# Antibody variants against a YokE-like PH domain-containing protein

The target is a YokE-like PH domain-containing protein from Mammaliicoccus.

Target sequence: MDKFDEMYDKTDYSHMSVLYKTTALVTINEDCKGDCGLFINDMFIVILNKKCDESYFLVSLHNITQKNGFLSKKAILEFPIEEDKVTIDFSFAKDRDNFIDSLNGMIESIRQKHEEEIEKERQEEYKKRDKKNIKRNALICLTKN

Starting antibody Fv, numbered sequentially along each chain: VH: QVQLQESGPGLVKPSETLSLTCTVSGFSVSSRALHWVRQAPGKGLEWLGVIRPSGITNYNTPFTSRLTISVDTSKNQFSLKLSSVTAADTAVYYCARAYNSPFDHWGQGTLVTVSS VL: EIVLTQSPDFQSVTPKEKVTITCRASQSVFPRLHWYQQKPDQSPKLLIKHVKVLKSGIPSRFSGSGSGTDFTLTINSLEAEDAATYYCQQSTDLPYTFGQGTKLEIK

Computed backbone of the complex, before any changes:
């Protein structure tokens, strides 16, 4: 894990806190396969080894397919905007399940933060409308008097 | 070492077809979404279209009848053809790679002038 | 089509001062809003992706913020080399669109 931590510190994400990390056998394409560090921050999953420097925006995750094979426990992540599939092979189902739970938890946290920002903007818009309506009503009152 | 470089004629006559090639290195043309963007002299950036790893293309609405984006995997290149050009198509043309949505690498740009 | 409107179109700024450039979208684009810097006769350069993520190698004086439809690029202490045109760009819906640009000059 330490070697992958050093790789993470050299990425665009070096200033973002790592919220979950693990290692697994990953396959994306001919250039990105093998034992990788997997890092989840508050926006991205980052996949690193000597040949692989890939990152995916968590909100772009469309689907997670789970497959059990002989001596393998796979999670297949689909990113349709990037048109990539990320196949992650775990030795044990427990490690796969923990990874998927962490991934879903981060995606839900991102969505909840986005919903909170939208509600804050709605409240600020209502405050602006109320101030505008108060000024307009005051003007009407002055002209009647 | 990701690099993109545009090539093609700098002068095209009106009504003819503008044809450009982008040669890429450091990644496969089939591994990322690849875009064309142009900029008329002294103007802003205009997105033209994309070709995805699947081969699916999407074009900006004004160009749907005139624009073709294609890939040549054997040469690690992708190309732009814009038919029936006018002086309004005079611009610097950029090829660009999308990575996690934004354009993280751009070619140097090539000026194409449409003039008789 | 999502329209991005930048403000201001042009700004002349004294070195070391704080610069704020805004980008307003005609509908929500959060978090798929990106910022580019373009110097004369150069191709655009990615500065900030997904609202706030600073591209590796970009000075920490640059920052991005925003949500929903309103976004801001901030340069906390302007340097001479920051004279350029800045563009916001959305990647939420096709066609992808850019703001009209903000030209920044040094007094």
């Amino acid at each position: 894990m330490d070697k992958f931590d050093e790789m993470y510190d050299k990425t665009d994400y070096s200033h973002m806190s790592v919220l979950y990390k693990t290692t697994a056998l990953v396959t994306i394409n001919e250039d990105c396969k093998g034992d990788c560090g997997l890092f989840i921050n508050d926006m991205f999953i980052v996949i690193l080894n000597k040949k692989c420097d890939e990152s995916y925006f968590l909100v772009s995750l469309h689907n997670i397919t789970q497959k059990n094979g002989f001596l393998s426990k796979k999670a297949i992540l689909e990113f349709p905007i990037e048109e990539d599939k990320v196949t992650i092979d775990f030795s044990f189902a427990k490690d796969r399940d923990n990874f998927i739970d962490s991934l879903n938890g981060m995606i839900e946290s991102i969505r909840q933060k986005h919903e909170e920002e939208i509600e804050k903007e709605r409240q600020e818009e209502y405050k602006k409308r109320d101030k505008k309506n108060i000024k307009r009503n005051a003007l009407i009152c002055l002209t009647k008097n | 070492q990701v690099q993109l470089q545009e090539s093609g004629p700098g002068l095209v006559k009106p009504s003819e077809t503008l044809s450009l090639t982008c040669t890429v290195s450091g990644f496969s043309v089939s591994s990322r979404a690849l875009h064309w963007v142009r900029q008329a002299p002294g103007k802003g950036l205009e997105w033209l279209g994309v070709i995805r790893p699947s081969g699916i293309t999407n074009y900006n609405t004004p160009f749907t009848s005139r624009l073709t984006i294609s890939v040549d995997t054997s040469k690690n290149q992708f190309s732009l053809k814009l038919s029936s050009v006018t002086a309004a198509d005079t611009a610097v043309y950029y090829c660009a790679r999308a990575y996690n949505s934004p354009f993280d690498h751009w070619g140097q740009g090539t000026l194409v002038t449409v003039s008789s | 089509e999502i329209v991005l409107t930048q403000s201001p179109d042009f700004q002349s700024v004294t070195p070391k001062e704080k610069v704020t450039i805004t980008c307003r979208a005609s509908q929500s684009v959060f978090p798929r809003l990106h910022w580019y810097q373009q110097k004369p006769d150069q191709s655009p350069k990615l500065l900030i992706k997904h609202v706030k993520v600073l591209k590796s190698g970009i000075p920490s004086r640059f920052s991005g913020s925003g949500s929903g439809t309103d976004f801001t690029l901030t340069i906390n202490s302007l340097e001479a080399e920051d004279a350029a045109t800045y563009y916001c760009q959305q990647s939420t819906d096709l066609p992808y669109t850019f703001g009209q640009g903000t030209k920044l000059e040094i007094k």

Every structure here, and every gain, loss or lack of change in binding, is computed rather than measured.

## Round 1: heavy-chain Tyr99Lys

With heavy-chain Tyr99Lys, in CDR-H3, predicted affinity rises. The tyrosine hydrogen-bonds to the backbone of target Asp53 and Ser55 and rests against Glu54. Lysine keeps only the bond to Asp53, and light-chain Lys52 loses its salt bridge to target Asp42.

The contacts alone do not explain the gain, though a positive charge may suit this acidic stretch. The variant becomes the parent, on which the next replacements are made and against which they are judged.

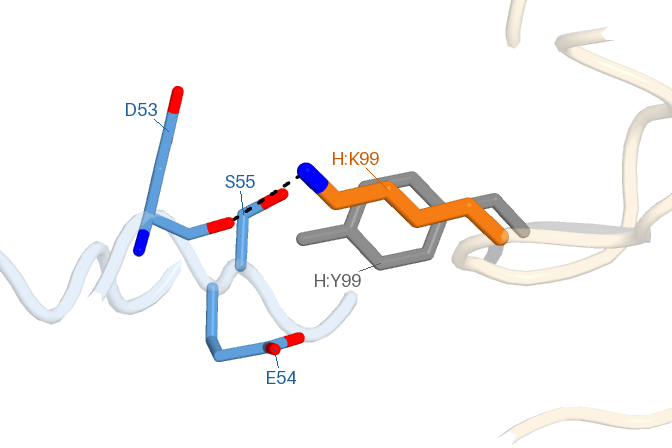
Heavy-chain Tyr99Lys, with the old side chain gray, the new one orange, and target Asp53, Glu54 and Ser55 blue. Only one of the repeated predictions is pictured each time, with dashes for its possible hydrogen bonds; the description keeps to bonds found in a majority of the models.

## Round 2: heavy-chain Arg52Leu

Heavy-chain Arg52Leu, in CDR-H2, is predicted to impair binding. Arginine lies against target Glu83, forms a salt bridge with it and hydrogen-bonds to the backbone of Ile81. Leucine preserves the packing but can make neither polar interaction, which probably outweighs the contacts gained elsewhere. The parent stays.

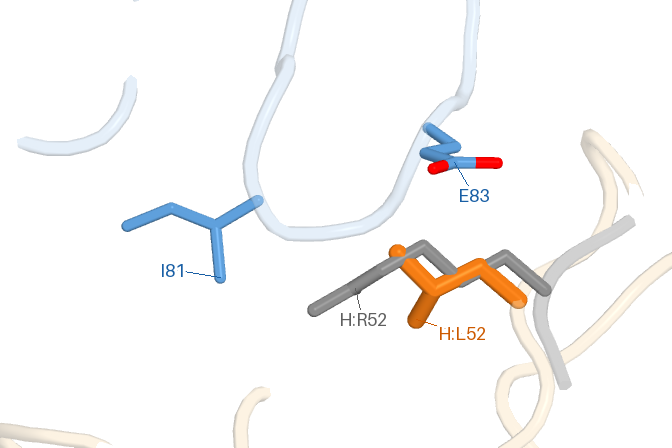
Heavy-chain Arg52Leu beside target Ile81 and Glu83.

## Round 3: heavy-chain Arg52Leu + light-chain Arg32Lys

Computed binding goes down with heavy-chain Arg52Leu + light-chain Arg32Lys. In CDR-L1, lysine retains the arginine's hydrogen bond to target Ser60, while the leucine again gives up the polar contacts with target Ile81 and Glu83. Since Arg52Leu is unfavorable alone, it is the likelier cause. Neither replacement is kept.

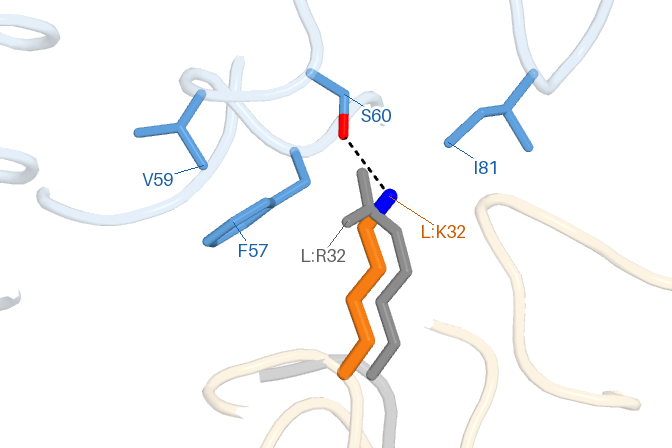
Light-chain Arg32Lys with target Phe57, Val59, Ser60 and Ile81.

## Round 4: light-chain Lys55His

Light-chain Lys55His, in CDR-L2, is predicted to be deleterious. A salt bridge to target Asp12 becomes a hydrogen bond, and light-chain Lys49 loses its hold on target Tyr13. Histidine is shorter and mostly uncharged at neutral pH, so it is plausibly a poorer partner for aspartate. Lysine is retained.

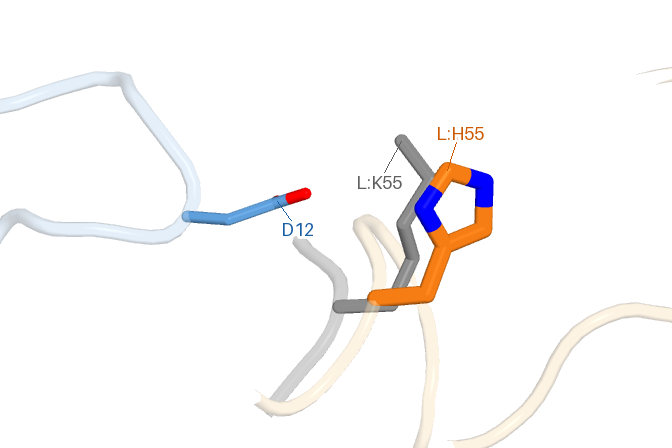
Light-chain Lys55His next to target Asp12.

## Round 5: light-chain Phe30Asp

Light-chain Phe30Asp, in CDR-L1, leaves predicted affinity about the same. Packing against target His114 disappears, and the new carboxylate sits near the like charge of target Glu117. Both look costly, but new heavy-chain contacts may compensate, including hydrogen bonds to target Asp31 and a salt bridge to target Asp53. The parent is unchanged.

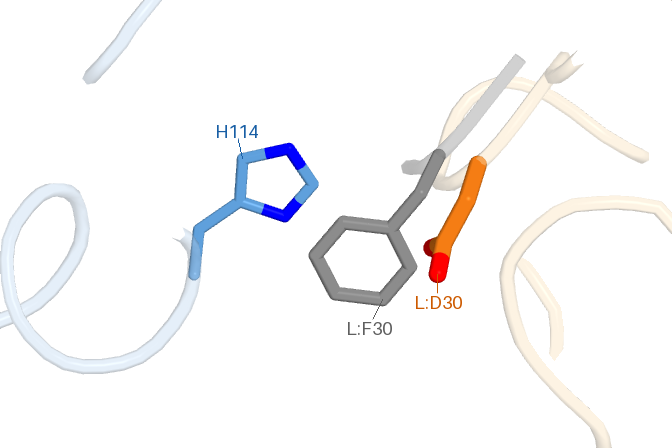
Light-chain Phe30Asp beside target His114.

## Round 6: heavy-chain Arg32Tyr + light-chain Val53Ile

The pair heavy-chain Arg32Tyr + light-chain Val53Ile is predicted to be neutral. In CDR-H1, tyrosine trades a salt bridge with target Glu54 for a hydrogen bond and packing. In CDR-L2, isoleucine stays against target Tyr13 and Phe44 while exchanging Met43 for Asp12. Each may be an adequate substitute, or their effects may cancel. Neither is carried forward.

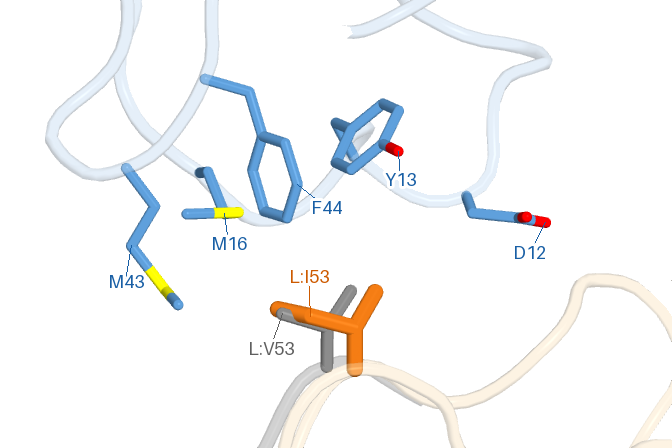
Light-chain Val53Ile among target Asp12, Tyr13, Met16, Met43 and Phe44.

## Round 7: light-chain Tyr96Arg

Computed binding holds steady with light-chain Tyr96Arg, in CDR-L3. Neither side chain makes a lasting contact with the target, which probably explains why such different chemistry is tolerated, even though the pose shifts and some contacts elsewhere rearrange. The parent keeps its tyrosine.

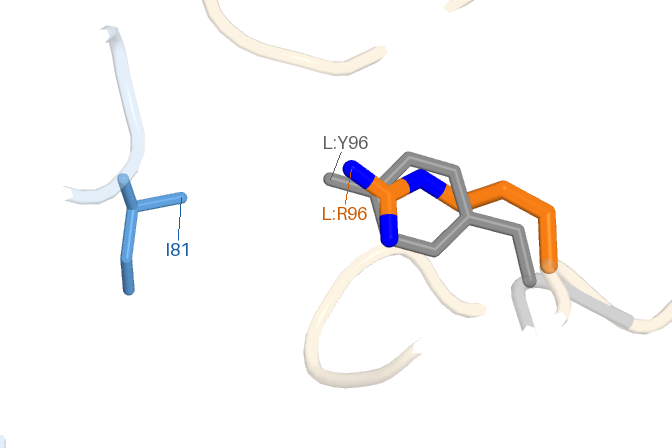
Light-chain Tyr96Arg shown with target Ile81.

## Round 8: light-chain Pro31Lys

Light-chain Pro31Lys, in CDR-L1, is predicted to improve binding. Proline rests on target Phe57, whereas lysine forms a salt bridge with Glu117 on a target helix. Light-chain Arg32 takes over the packing against Phe57, and light-chain Phe30 now meets target Val59, although heavy-chain Asn100 loses a hydrogen bond to the target backbone.

The gain may reflect both the new charge pair and a loop freed from proline's backbone constraint. This variant becomes the parent.

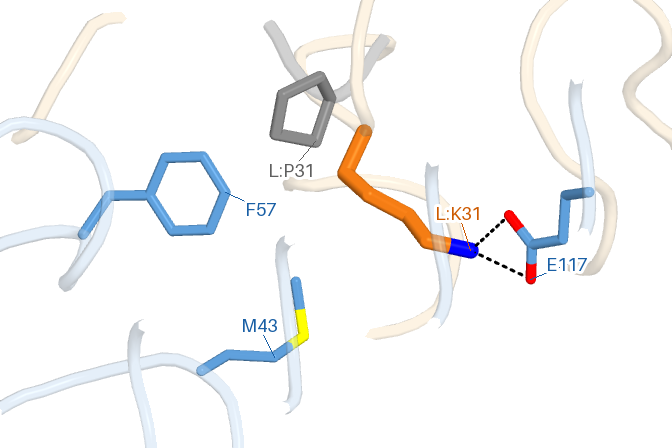
Light-chain Pro31Lys with target Met43, Phe57 and Glu117.

## Round 9: heavy-chain Ser31Trp + Lys99Ile

Predicted affinity falls sharply with heavy-chain Ser31Trp + Lys99Ile. In the parent, the CDR-H1 serine only grazes target Asp31, and the lysine hydrogen-bonds to the backbone of target Asp53. The variant cannot be placed reliably, so its contacts are unknown. Added bulk or the loss of charge near an acidic patch could be responsible, but this round cannot separate them. Both replacements are dropped.

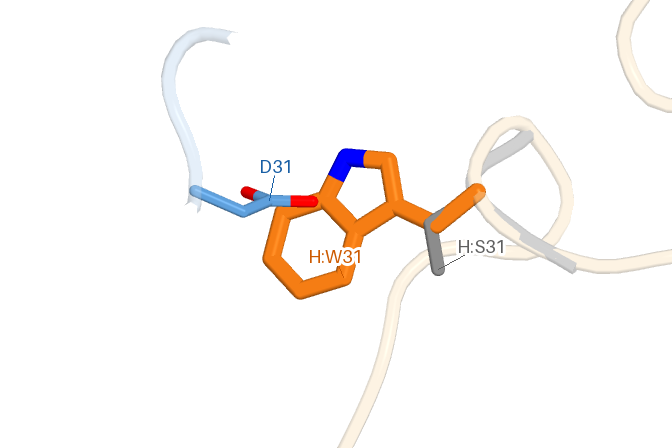
Heavy-chain Ser31Trp near target Asp31, with the variant laid onto the parent's pose.

## Round 10: light-chain Val53Thr

Light-chain Val53Thr is predicted to be strongly deleterious. Valine nestles against target Tyr13, Met16 and Phe44, while threonine keeps only Tyr13. The two are similar in shape, but threonine has a hydroxyl in place of a methyl group. Together with the apparent tolerance of isoleucine in round 6, this suggests that the patch needs a nonpolar partner. Valine stays.

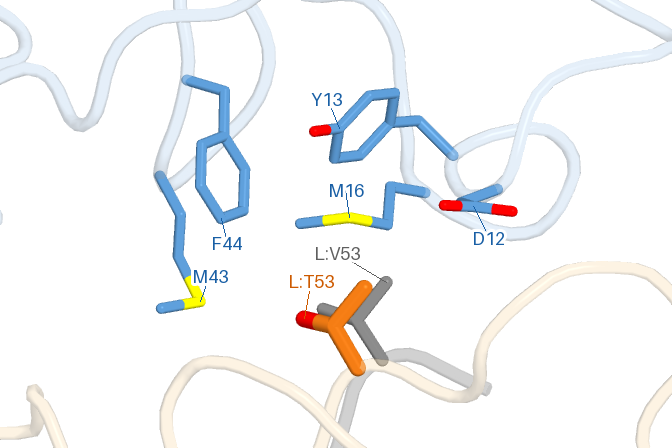
Light-chain Val53Thr among target Asp12, Tyr13, Met16, Met43 and Phe44.

## Round 11: heavy-chain Ser54Lys + Asn100Tyr

With heavy-chain Ser54Lys + Asn100Tyr, computed binding goes down. The CDR-H2 serine hydrogen-bonds to target Glu83, but lysine finds no stable partner despite its complementary charge. In CDR-H3, tyrosine gains contacts with target Glu54 and Glu82 but loses the asparagine's packing against Phe44 and its bond to the Phe57 backbone. Either replacement could account for the decline, and the parent stands.

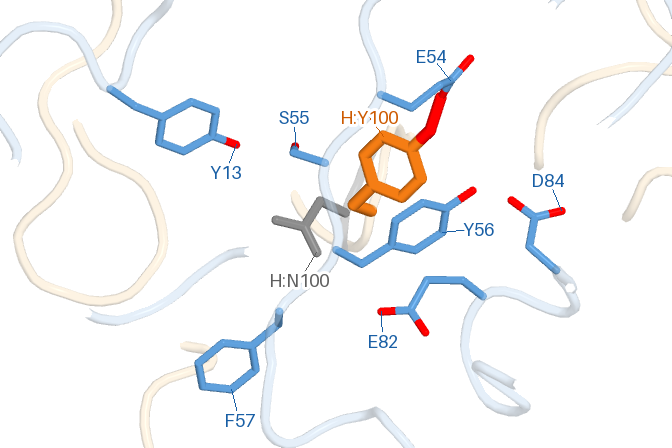
Heavy-chain Asn100Tyr with target residues including Glu54, Ser55, Tyr56, Phe57 and Glu82.

## Round 12: heavy-chain Arg52Ile

Heavy-chain Arg52Ile is predicted to impair binding severely. In this parent, arginine bonds to the backbone of target Ile81 and lies along Glu83. No trustworthy pose emerges for the variant, so there are no new contacts to compare. As with leucine, a shorter nonpolar side chain probably cannot supply arginine's reach and polar tip. Arginine is kept.

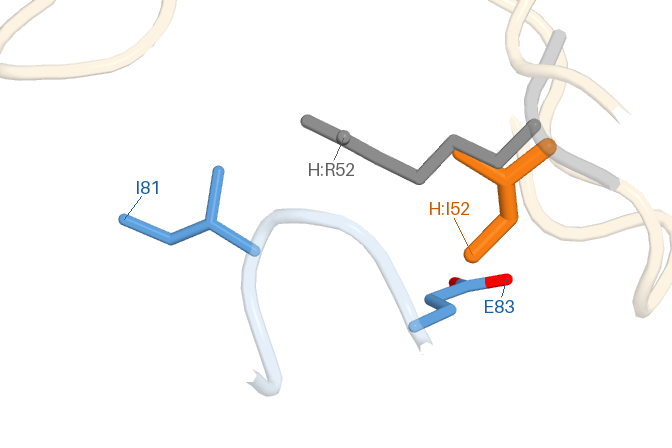
Heavy-chain Arg52Ile, superimposed on the parent's pose, near target Ile81 and Glu83.

## Round 13: light-chain Ser28Gly

Predicted affinity is essentially unchanged by light-chain Ser28Gly, in CDR-L1. Serine only brushes target His114 and Ile118, and glycine makes no persistent contact, so there seems to be little to lose. The replacement is not adopted.

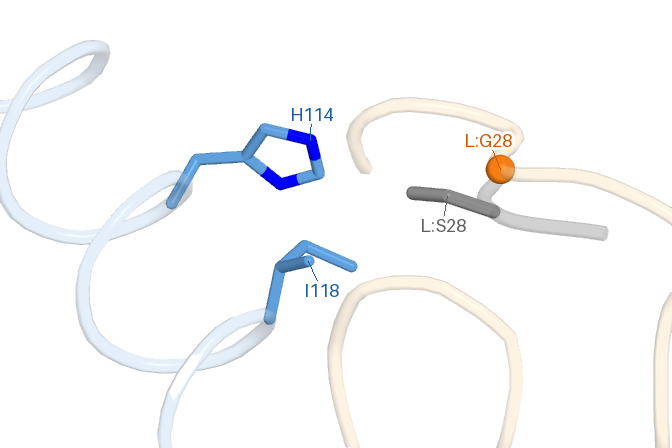
Light-chain Ser28Gly near target His114 and Ile118.

## Round 14: heavy-chain Ser31Tyr + Pro53Lys

Computed binding goes up markedly with heavy-chain Ser31Tyr + Pro53Lys. The old residues hardly reach the target. In CDR-H1, tyrosine now lies against target Asn29 and Asp31. In CDR-H2, lysine packs against target Glu83, joins it through hydrogen bonds involving the backbones, and forms a salt bridge with Asp84.

Turning marginal positions into real contacts probably explains the gain, though neither replacement is tested alone. Both enter the parent.

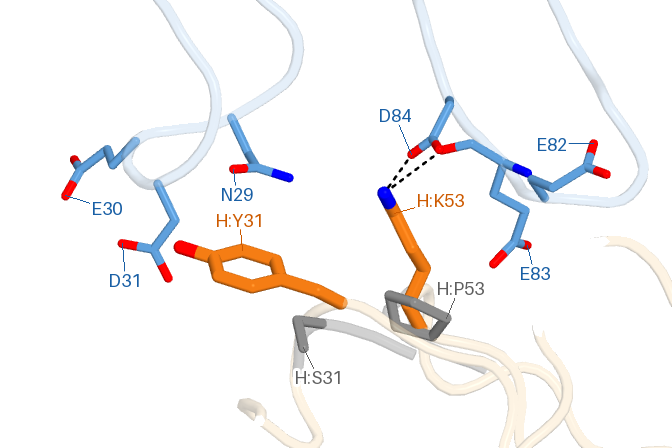
Heavy-chain Ser31Tyr + Pro53Lys with target Asn29, Glu30, Asp31, Glu82, Glu83 and Asp84.

## Round 15: light-chain Arg32Tyr

Light-chain Arg32Tyr is predicted to be neutral. Tyrosine preserves the packing against target Phe57 and the hydrogen bond to Ser60, and also touches Ile81. Arginine, lysine and tyrosine all bond to Ser60, so hydrogen bonding may matter more here than charge. The parent remains as it is.

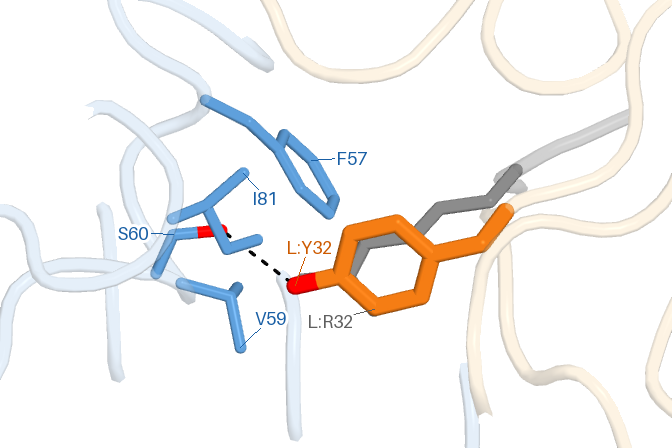
Light-chain Arg32Tyr with target Phe57, Val59, Ser60 and Ile81.

## The best design

The round 14 variant is the best overall, with predicted binding far better than at the start and a confidently modelled interface. It carries heavy-chain Ser31Tyr + Pro53Lys + Tyr99Lys and light-chain Pro31Lys.

Final sequence: VH: QVQLQESGPGLVKPSETLSLTCTVSGFSVSYRALHWVRQAPGKGLEWLGVIRKSGITNYNTPFTSRLTISVDTSKNQFSLKLSSVTAADTAVYYCARAKNSPFDHWGQGTLVTVSS VL: EIVLTQSPDFQSVTPKEKVTITCRASQSVFKRLHWYQQKPDQSPKLLIKHVKVLKSGIPSRFSGSGSGTDFTLTINSLEAEDAATYYCQQSTDLPYTFGQGTKLEIK

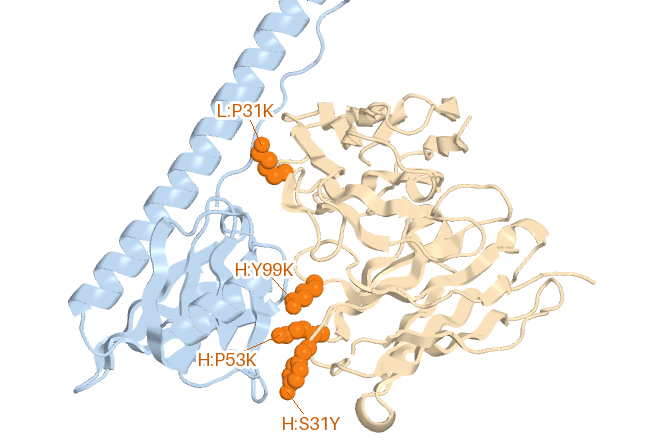
The whole final complex, with the target pale blue, the binder pale orange, and side chains that differ from the start as orange spheres.

## What this target wants from a binder

The predictions favor positive side chains placed within reach of the target's acidic residues. The clearest cases are heavy-chain Arg52 at target Glu83, light-chain Lys55 at target Asp12, light-chain Lys31 at target Glu117, and heavy-chain Lys99 near target Asp53. Heavy-chain Lys53 at target Asp84 is favored jointly with heavy-chain Tyr31, which packs against target Asn29 and Asp31.

They also favor a nonpolar side chain at light-chain position 53, against target Tyr13, Met16 and Phe44. Small hydrogen-bonding residues seem to suit heavy-chain positions 54 and 100, although these are only tested together. Light-chain positions 28, 30, 32 and 96 appear more forgiving.

The changes to avoid, by these predictions, are an aliphatic residue at heavy-chain 52, a polar one at light-chain 53, and loss of the charge at light-chain 55. The heavy-chain pairs Ser31Trp + Lys99Ile and Ser54Lys + Asn100Tyr are also disfavored. The latter suggests that, even on this acidic surface, added positive charge is no guarantee of better predicted binding when existing hydrogen bonds are lost.